# Mutating a minibinder against a DUF1398 family protein

The target is a DUF1398 family protein from Polynucleobacter sp.

Target sequence: MIDQNTKTVIEACAQKSHDGLITFPEVLGQLVSVGVQSYFVDYRLAYITYYLNSNEAYQIPTEMPTLPVPSPFKKEEMISAIRRAQGDQVRYPEFLRLTMLAGCVGYTVWITGKHVTYFGAQGETHIEHFPGQ

Starting binder: MMTEEEFWERFERLVDDFERRAERAGPEERRRLAERFYREALRLARRYARSGIRSEWGLVAVFQLAFEAGLSAREIQAIQRELR

Predicted structure:
């Protein structure tokens, strides 16, 4: 059973990300401090699933842009959206829209693995490593 | 204001010192060493994190190594609150 403090931290991080009130490294720091190993943002289901070192999972709904069928996966457009987000040029809701237009259907943040994997609908991938990897 | 090079150099020294001391430590002593390491590293990373978004990655590194050193999530959170 996942304790209430862990759920509160997870929910606050997700809300603050959508509100532009927290940075990605700070989200990761808070999530790792409560034992989150990885999380998957599912664009089509509009949910985030957090996986804990305890082998437990916690899932919350998330806001996603409403777009038609997924676009073909376009790696250059994926990279552009990622770089703009890293440079604080776009906030998280617009990042989601830009990556969705680039064909992203979800991404997993591998906190322990120190990288992010972005997925296309046909199994295409793009990997972004944490700084210093 | 601490530079990126200064932070990672000092952080690496803390890790090396912990690993050297913990190599021959029993479980109880290892736990005490891990808590000491984490407190020192957390203070250092918090000072560094005030430098901007890139510097916040120092905190991620500290929390990851605290788990590798054997601290539980509850211990990590408790010490984080203590030093706030």
């Amino acid at each position: 059973m996942i304790d209430q403090n862990t759920k509160t931290v997870i929910e606050a991080c997700a809300q603050k990300s959508h509100d532009g009130l927290i940075t990605f490294p700070e989200v990761l720091g808070q999530l790792v401090s409560v034992g989150v190993q990885s999380y998957f943002v599912d664009y089509r289901l509009a949910y985030i699933t957090y996986y804990l070192n305890s082998n437990e999972a916690y899932q919350i709904p998330t806001e996603m842009p409403t777009l038609p069928v997924p676009s073909p996966f376009k790696k250059e457009e994926m990279i552009s959206a990622i770089r703009r987000a890293q440079g604080d040029q776009v906030r998280y809701p617009e990042f989601l829209r830009l990556t969705m237009l680039a064909g992203c259907v979800g991404y997993t943040v591998w906190i322990t693995g120190k990288h992010v994997t972005y997925f296309g609908a046909q199994g295409e991938t793009h990997i972004e490593h944490f700084p210093g990897q | 204001m601490m530079t990126e090079e200064e932070f990672w150099e000092r952080f690496e020294r803390l890790v090396d010192d912990f690993e050297r001391r913990a190599e021959r430590a029993g479980p109880e002593e290892r736990r005490r060493l891990a808590e000491r390491f984490y407190r020192e590293a957390l203070r250092l990373a918090r000072r560094y994190a005030r430098s901007g978004i890139r510097s916040e990655w120092g905190l991620v590194a500290v929390f990851q190594l605290a788990f590798e050193a054997g601290l539980s999530a509850r211990e990590i959170q408790a010490i984080q609150r203590e030093l706030r």

All structures and outcomes here are computed predictions, not laboratory measurements.

## Helix 3 and its surroundings

The binder's Phe63, in helix 3, rests against the target's Gly29, Val32 and Ser33. Does asparagine in its place strengthen binding?

Prediction: No, binding stays about the same, and the starting design remains the template for further mutations. Asn63 touches Val32 and hydrogen-bonds to the Gly29 backbone, perhaps compensating for the lost ring.

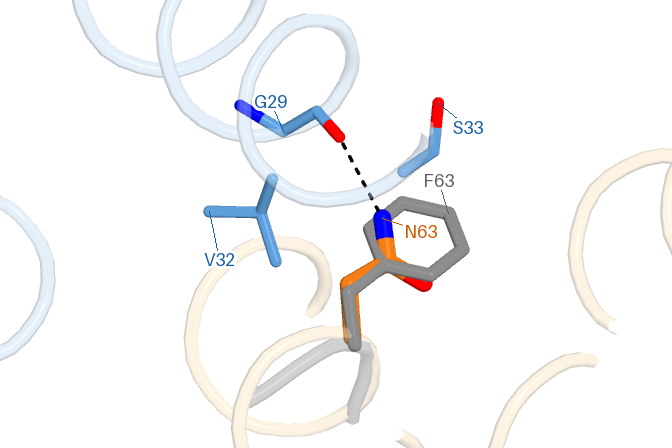
Asparagine in place of Phe63 (old side chain gray, new orange), with target residues Gly29, Val32 and Ser33 in blue. Here and below, any dashes link polar atoms that lie close in one sampled model; the description keeps to bonds found in a majority of the models.

Say we engineer arginine in place of Phe67, which lies against the target's Val32, Ser33 and Gly35. Gain, loss, or no real change?

Prediction: Gain, and this candidate becomes the template. Arg67 only grazes the target's Val32, Gly35 and Asn53, so contacts offer little explanation. A long, polar side chain may suit this spot.

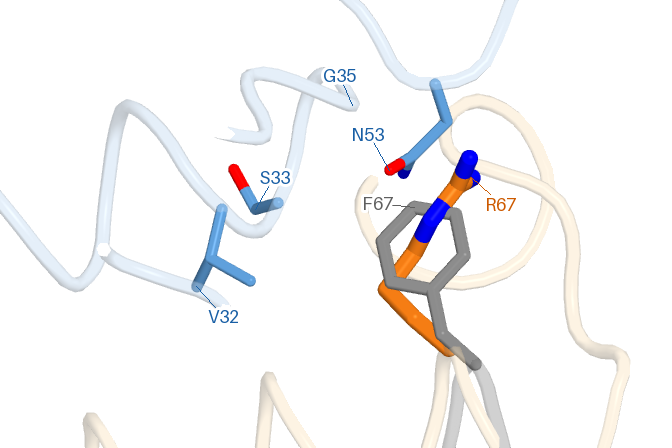
Arginine in place of Phe67, near target Val32, Ser33, Gly35 and Asn53.

The binder's Glu56 hydrogen-bonds to the target's Thr23 and sits near the like-charged Glu26, while Phe63 touches Gly29 and Val32. Can I order glutamine in place of Glu56 and tyrosine in place of Phe63 without losing binding?

Prediction: No, binding likely drops sharply. No reliable complex emerges, so contacts cannot show which mutation is responsible.

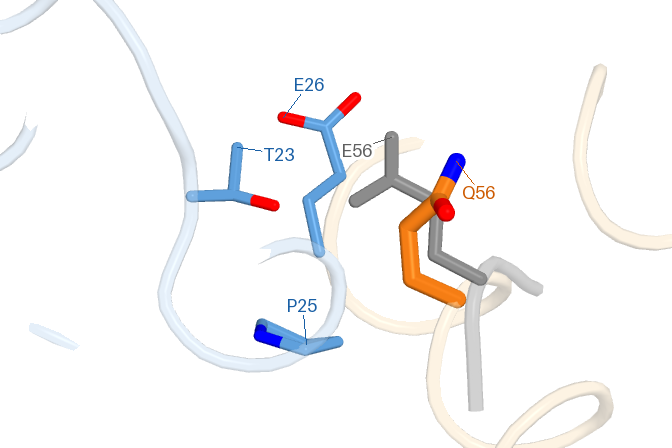
Glutamine in place of Glu56, near target Thr23, Pro25 and Glu26.

With only tyrosine in place of Phe63, over the target's Gly29 and Val32, is the candidate a poorer binder than the template?

Prediction: Yes, much poorer, again with no dependable placement. One added hydroxyl is enough in this background, for unclear reasons.

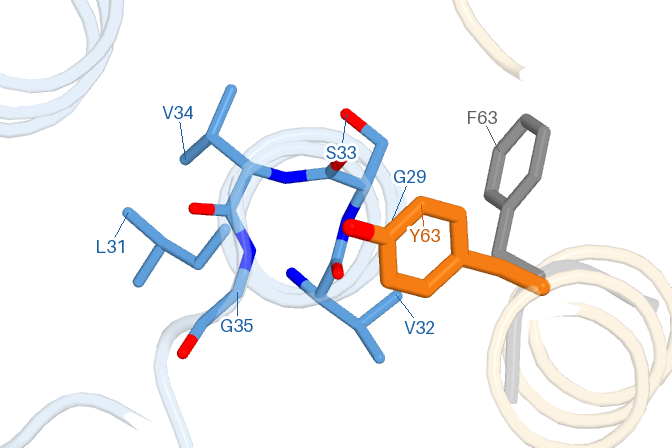
Tyrosine in place of Phe63, overlaid on the earlier pose near target Gly29, Val32 and Ser33.

The binder's Arg31, in helix 2, has no lasting target contact. Does glutamine in its place, together with glutamine in place of Glu56 and tyrosine in place of Phe63, strengthen binding?

Prediction: Yes, and all three enter the template. Gln56 hydrogen-bonds to the target's Thr23 and Glu26, plausibly relieving repulsion, while Tyr63 covers Gly29 and Val32. Only Gln31 distinguishes this candidate from the earlier double mutant, yet it stays off the target, leaving the reversal unexplained.

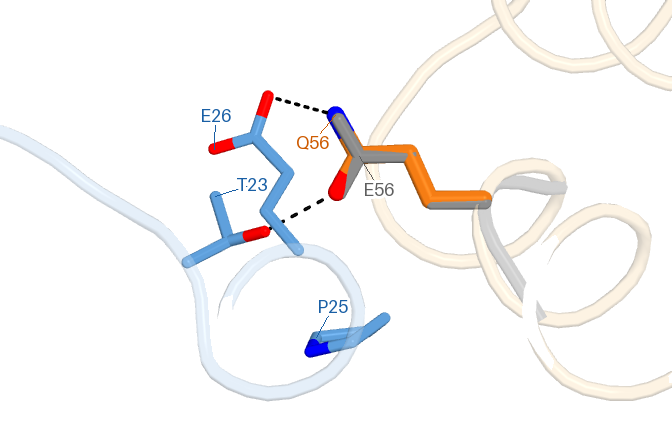
Glutamine in place of Glu56, beside target Thr23, Pro25 and Glu26.

Say we put aspartate in place of Tyr63, the ring over the target's Gly29 and Val32. Does binding rise, fall or hold?

Prediction: A large loss, so Tyr63 stays. Asp63 touches only Val32. Since similarly sized asparagine was tolerated earlier, the likely problem is charge against an uncharged surface.

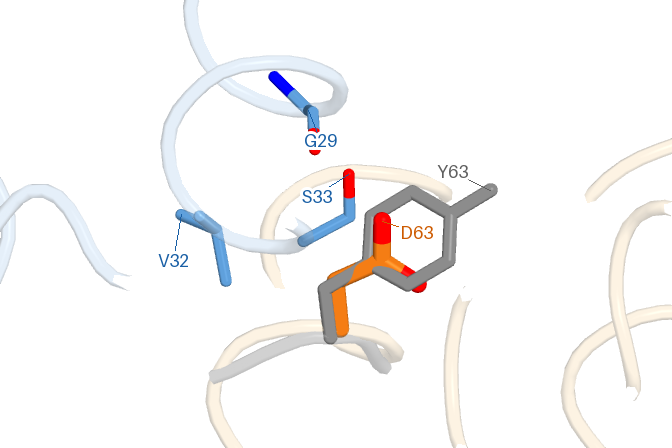
Aspartate in place of Tyr63, near target Gly29, Val32 and Ser33.

The binder's Arg54 brushes the target's Pro131, Gln56 bonds to Thr23 and Glu26, and Gln80 skims Ser33. Can I safely order leucine in place of Arg54, lysine in place of Gln56 and glutamate in place of Gln80?

Prediction: No, binding likely falls steeply. Lysine might seem a natural partner for Glu26, but the model finds no convincing arrangement, and the three effects cannot be separated.

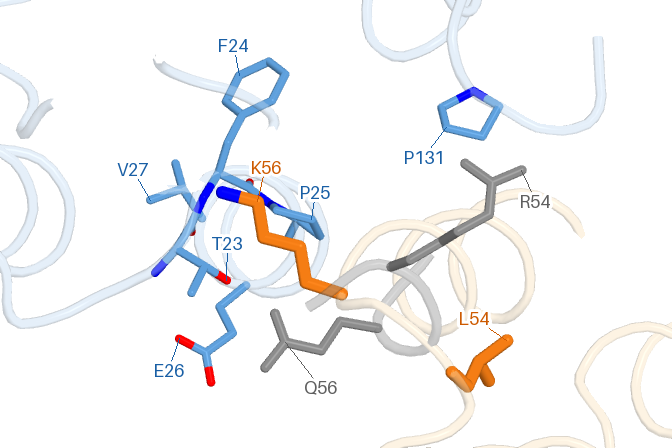
Lysine in place of Gln56 and leucine in place of Arg54, overlaid on the earlier pose near target Thr23, Glu26 and Pro131.

## Helix 4 and helix 2

Gln77, in the binder's helix 4, hydrogen-bonds to the target's Asn5. Does tyrosine in its place make a poorer binder?

Prediction: Yes, a poorer binder, so Gln77 stays. Tyr77 keeps that bond and adds packing against Asn5, Val9, Ser33 and Val34. The extra contact brings no benefit and does not explain the decline.

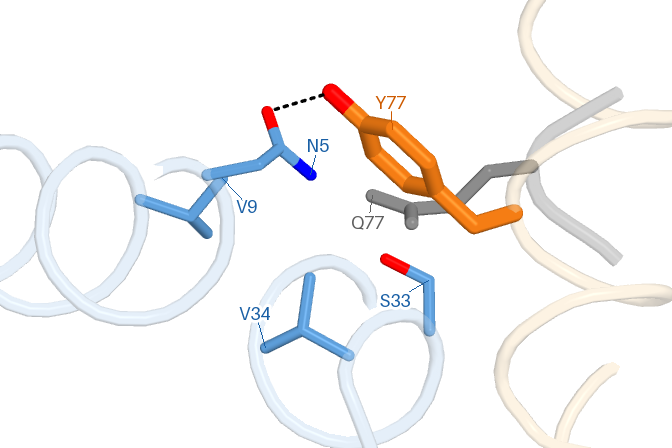
Tyrosine in place of Gln77, near target Asn5, Val9, Ser33 and Val34.

Tyr38, in helix 2, makes no regular contact with the target. Does phenylalanine in its place strengthen binding?

Prediction: Yes, and Phe38 is carried forward. It also stays off the target, but the binder's Tyr63 now reaches the target's Ser33. Removing the hydroxyl may subtly adjust packing within the binder.

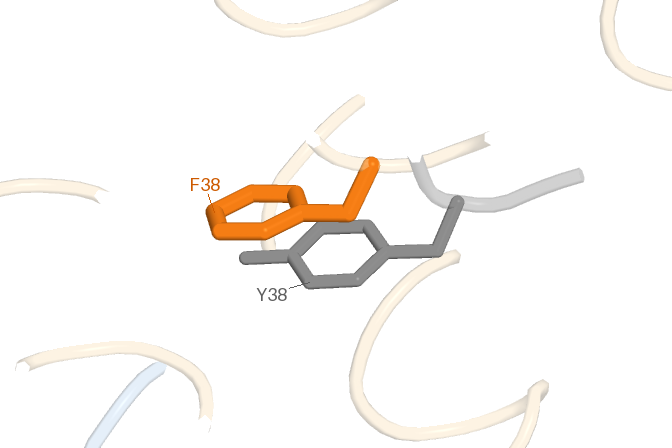
Phenylalanine in place of Tyr38, with no target residue close enough to draw.

## Along the face of helix 3

Ile53 nestles against the target's Thr23, Pro25 and Asp88, while Arg67 lightly touches Val32, Ser33 and Gly35. Say we engineer arginine in place of Ile53 and valine in place of Arg67. Gain, loss, or neither?

Prediction: A large loss. Arg53 forms a salt bridge with the target's Asp88 and touches Gln86, but leaves Thr23 and Pro25. Val67 only grazes Val32. Lost packing may outweigh the new bridge, though either mutation could be responsible.

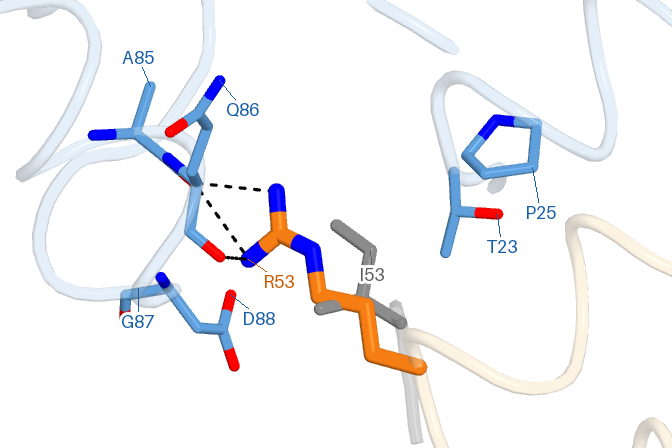
Arginine in place of Ile53, near target Thr23, Pro25, Gln86 and Asp88.

The binder's Gln64 touches the target's Val32 and hydrogen-bonds to the Ile111 backbone. Can I order glutamate in its place without losing binding?

Prediction: Yes, binding should improve, and Glu64 joins the template. It keeps Val32 and trades the backbone bond for a salt bridge with the target's Lys114, the probable source of the gain. The binder's Tyr63 also gains a hydrogen bond to Gln30, and Arg67 one to the Ser33 backbone.

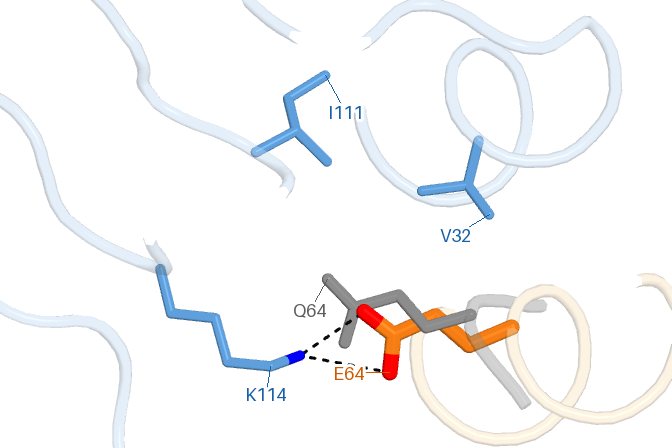
Glutamate in place of Gln64, near target Val32, Ile111 and Lys114.

Ile53 covers the target's Thr23 and Pro25, Arg67 bonds to Ser33, and Gln80 bonds to Gln30. With glutamate in place of Ile53, lysine in place of Arg67 and glutamate in place of Gln80, is the candidate a poorer binder?

Prediction: Yes, far poorer, with no trustworthy pose. Glu53 could clash in charge with the target's Asp88, but no mutation is isolated here.

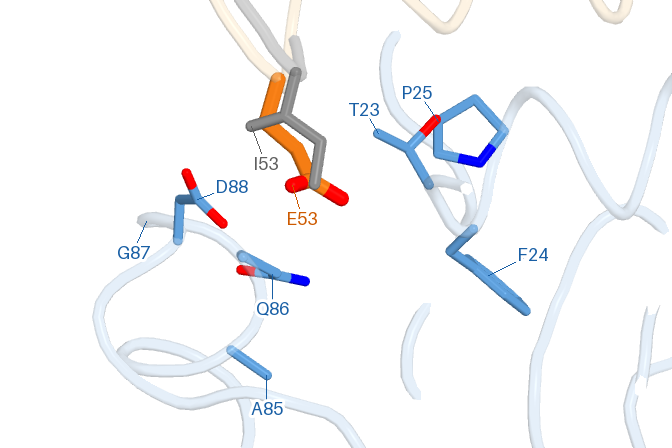
Glutamate in place of Ile53, near target Thr23, Pro25 and Asp88.

Gln56 hydrogen-bonds to the target's Thr23 and leans on Pro25 and Glu26. Does tryptophan in its place strengthen binding?

Prediction: No, binding gets much weaker. The binder shifts, setting Trp56 against the target's Phe24, Pro25 and Pro131. Its Ile53 loses Thr23 and Pro25, and its Trp57 loses Phe24. The bulky ring seems to displace its neighbors from their sites.

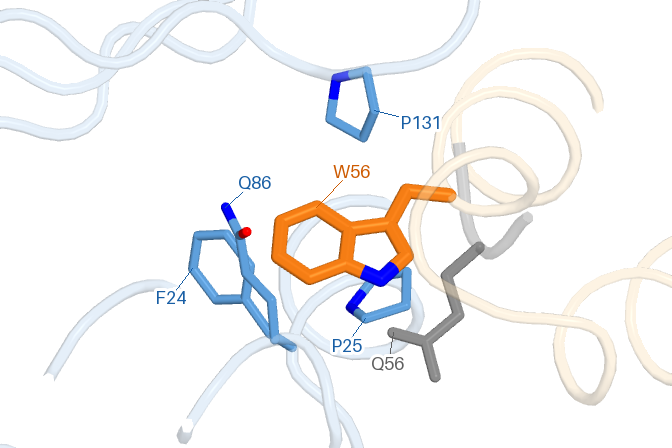
Tryptophan in place of Gln56, with the old binder overlaid on the new pose, near target Phe24, Pro25, Gln86 and Pro131.

## Around the helical bundle

Say we put arginine in place of Glu40, a helix 2 residue with no consistent target contact. Gain, loss, or no real change?

Prediction: No real change, and the template keeps Glu40. Arg40 also stays clear of the target, probably why the charge reversal matters little. A salt bridge between the binder's Arg74 and the target's Asp3 disappears without evident cost.

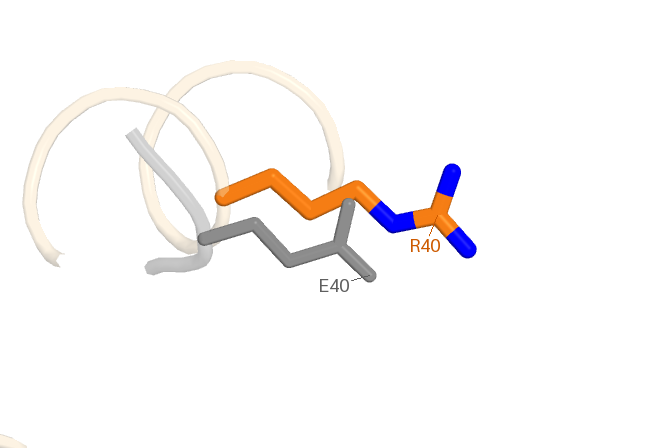
Arginine in place of Glu40, with no target residue within drawing range.

Can I safely order histidine in place of Arg67, which touches the target's Ser33 and hydrogen-bonds to its backbone?

Prediction: No, binding likely drops a great deal. His67 touches and bonds to the target's Val32 instead. With phenylalanine also ranking below arginine, this position may favor reach and positive charge over a ring.

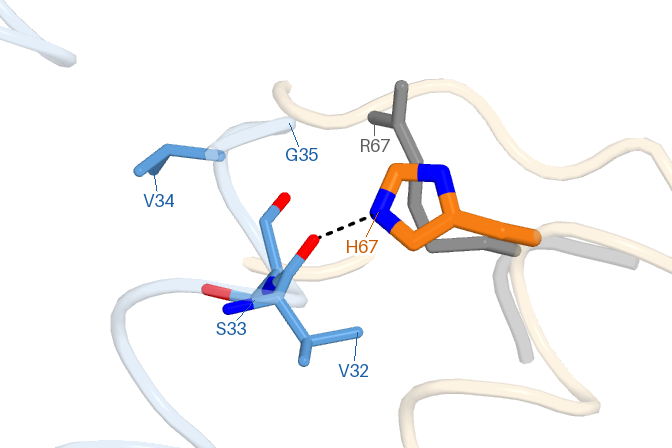
Histidine in place of Arg67, near target Val32, Ser33, Val34 and Gly35.

In helix 4, Ile76 rests on the target's Ser33 and Gln80 hydrogen-bonds to Gln30. Does tyrosine in place of both make a poorer binder?

Prediction: Yes, much poorer, and the binder's placement becomes uncertain. Two large rings may crowd the target helix, though neither is tested alone.

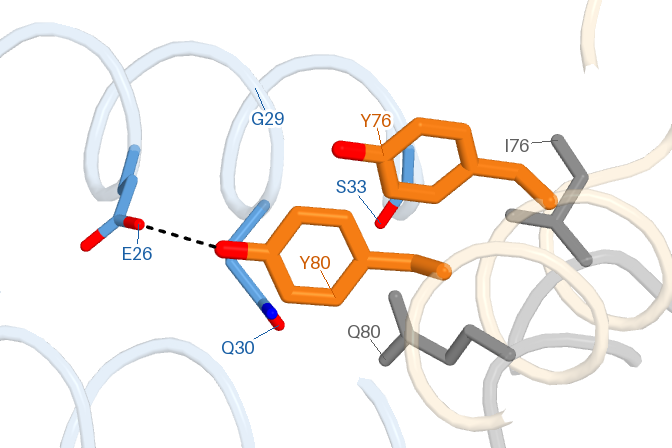
Tyrosines in place of Ile76 and Gln80, near target Glu26, Gly29, Gln30 and Ser33.

Neither Leu65 in helix 3 nor Arg84 at the binder's tail holds a contact with the target. Do lysine in place of Leu65 and glutamine in place of Arg84 strengthen binding?

Prediction: Yes, and both are kept. Neither engages the target, although the binder's Val60 regains contact with Leu28 and its Arg74 loses the bridge to Asp3. Any benefit is probably indirect and belongs to the pair.

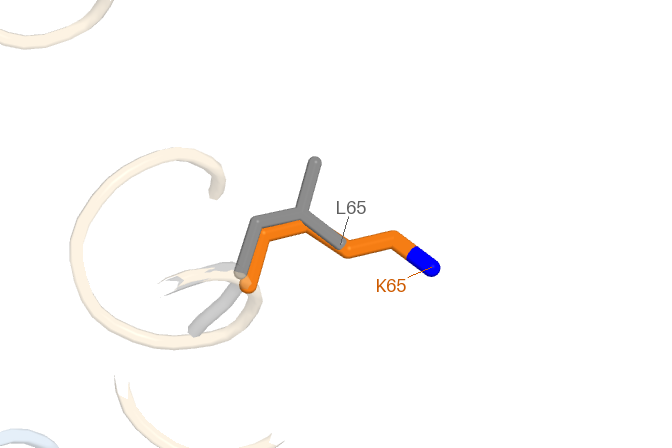
Lysine in place of Leu65, with no target residue near enough to show.

## What the target wants

That last candidate is the best overall, with a confidently modelled interface and predicted binding far better than the starting design's.

Final binder: MMTEEEFWERFERLVDDFERRAERAGPEERQRLAERFFREALRLARRYARSGIRSQWGLVAVYEKAREAGLSAREIQAIQRELQ

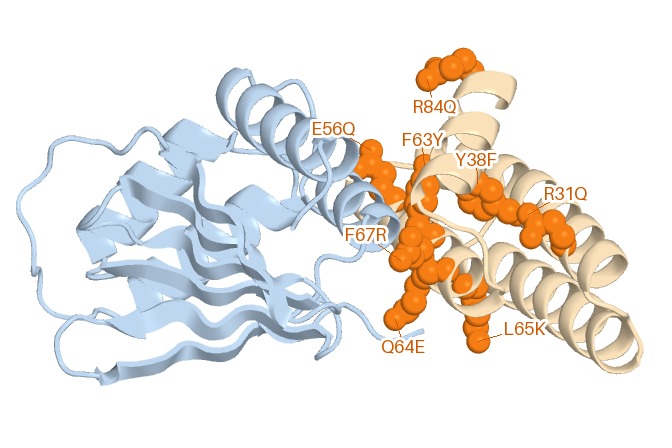
The final complex, with the target pale blue, the binder pale orange and side chains that differ from the start as orange spheres.

The predictions favor a hydrophobic anchor on helix 3: Ile53 on the target's Thr23 and Pro25, Val60 on Pro25 and Leu28, and Trp57 among Phe24, Pro25, Leu28, Phe130 and Pro131. Trp57 and Val60 are never mutated, so their importance is inferred from contacts.

Along the same helix, they favor neutral, polar Gln56 beside the target's Thr23 and Glu26, acidic Glu64 opposite Lys114, and long Arg67 reaching the Ser33 backbone. Position 63 suits an uncharged residue over Gly29 and Val32, with tyrosine's success depending on the background. Helix 4 contributes Ala73 and Ile76 against the target's Val34 and Ser33, plus glutamines at 77 and 80 bonding to Asn5 and Gln30.

The predictions disfavor tryptophan at binder position 56, aspartate at 63, histidine at 67 and tyrosine at 77. Charged residues at 53, glutamate at 80 and tyrosines at 76 and 80 also fare poorly, but only combinations test them. Positions off the interface deserve attention too, since mutations at 31, at 38, and at 65 with 84 improve predicted binding without touching the target.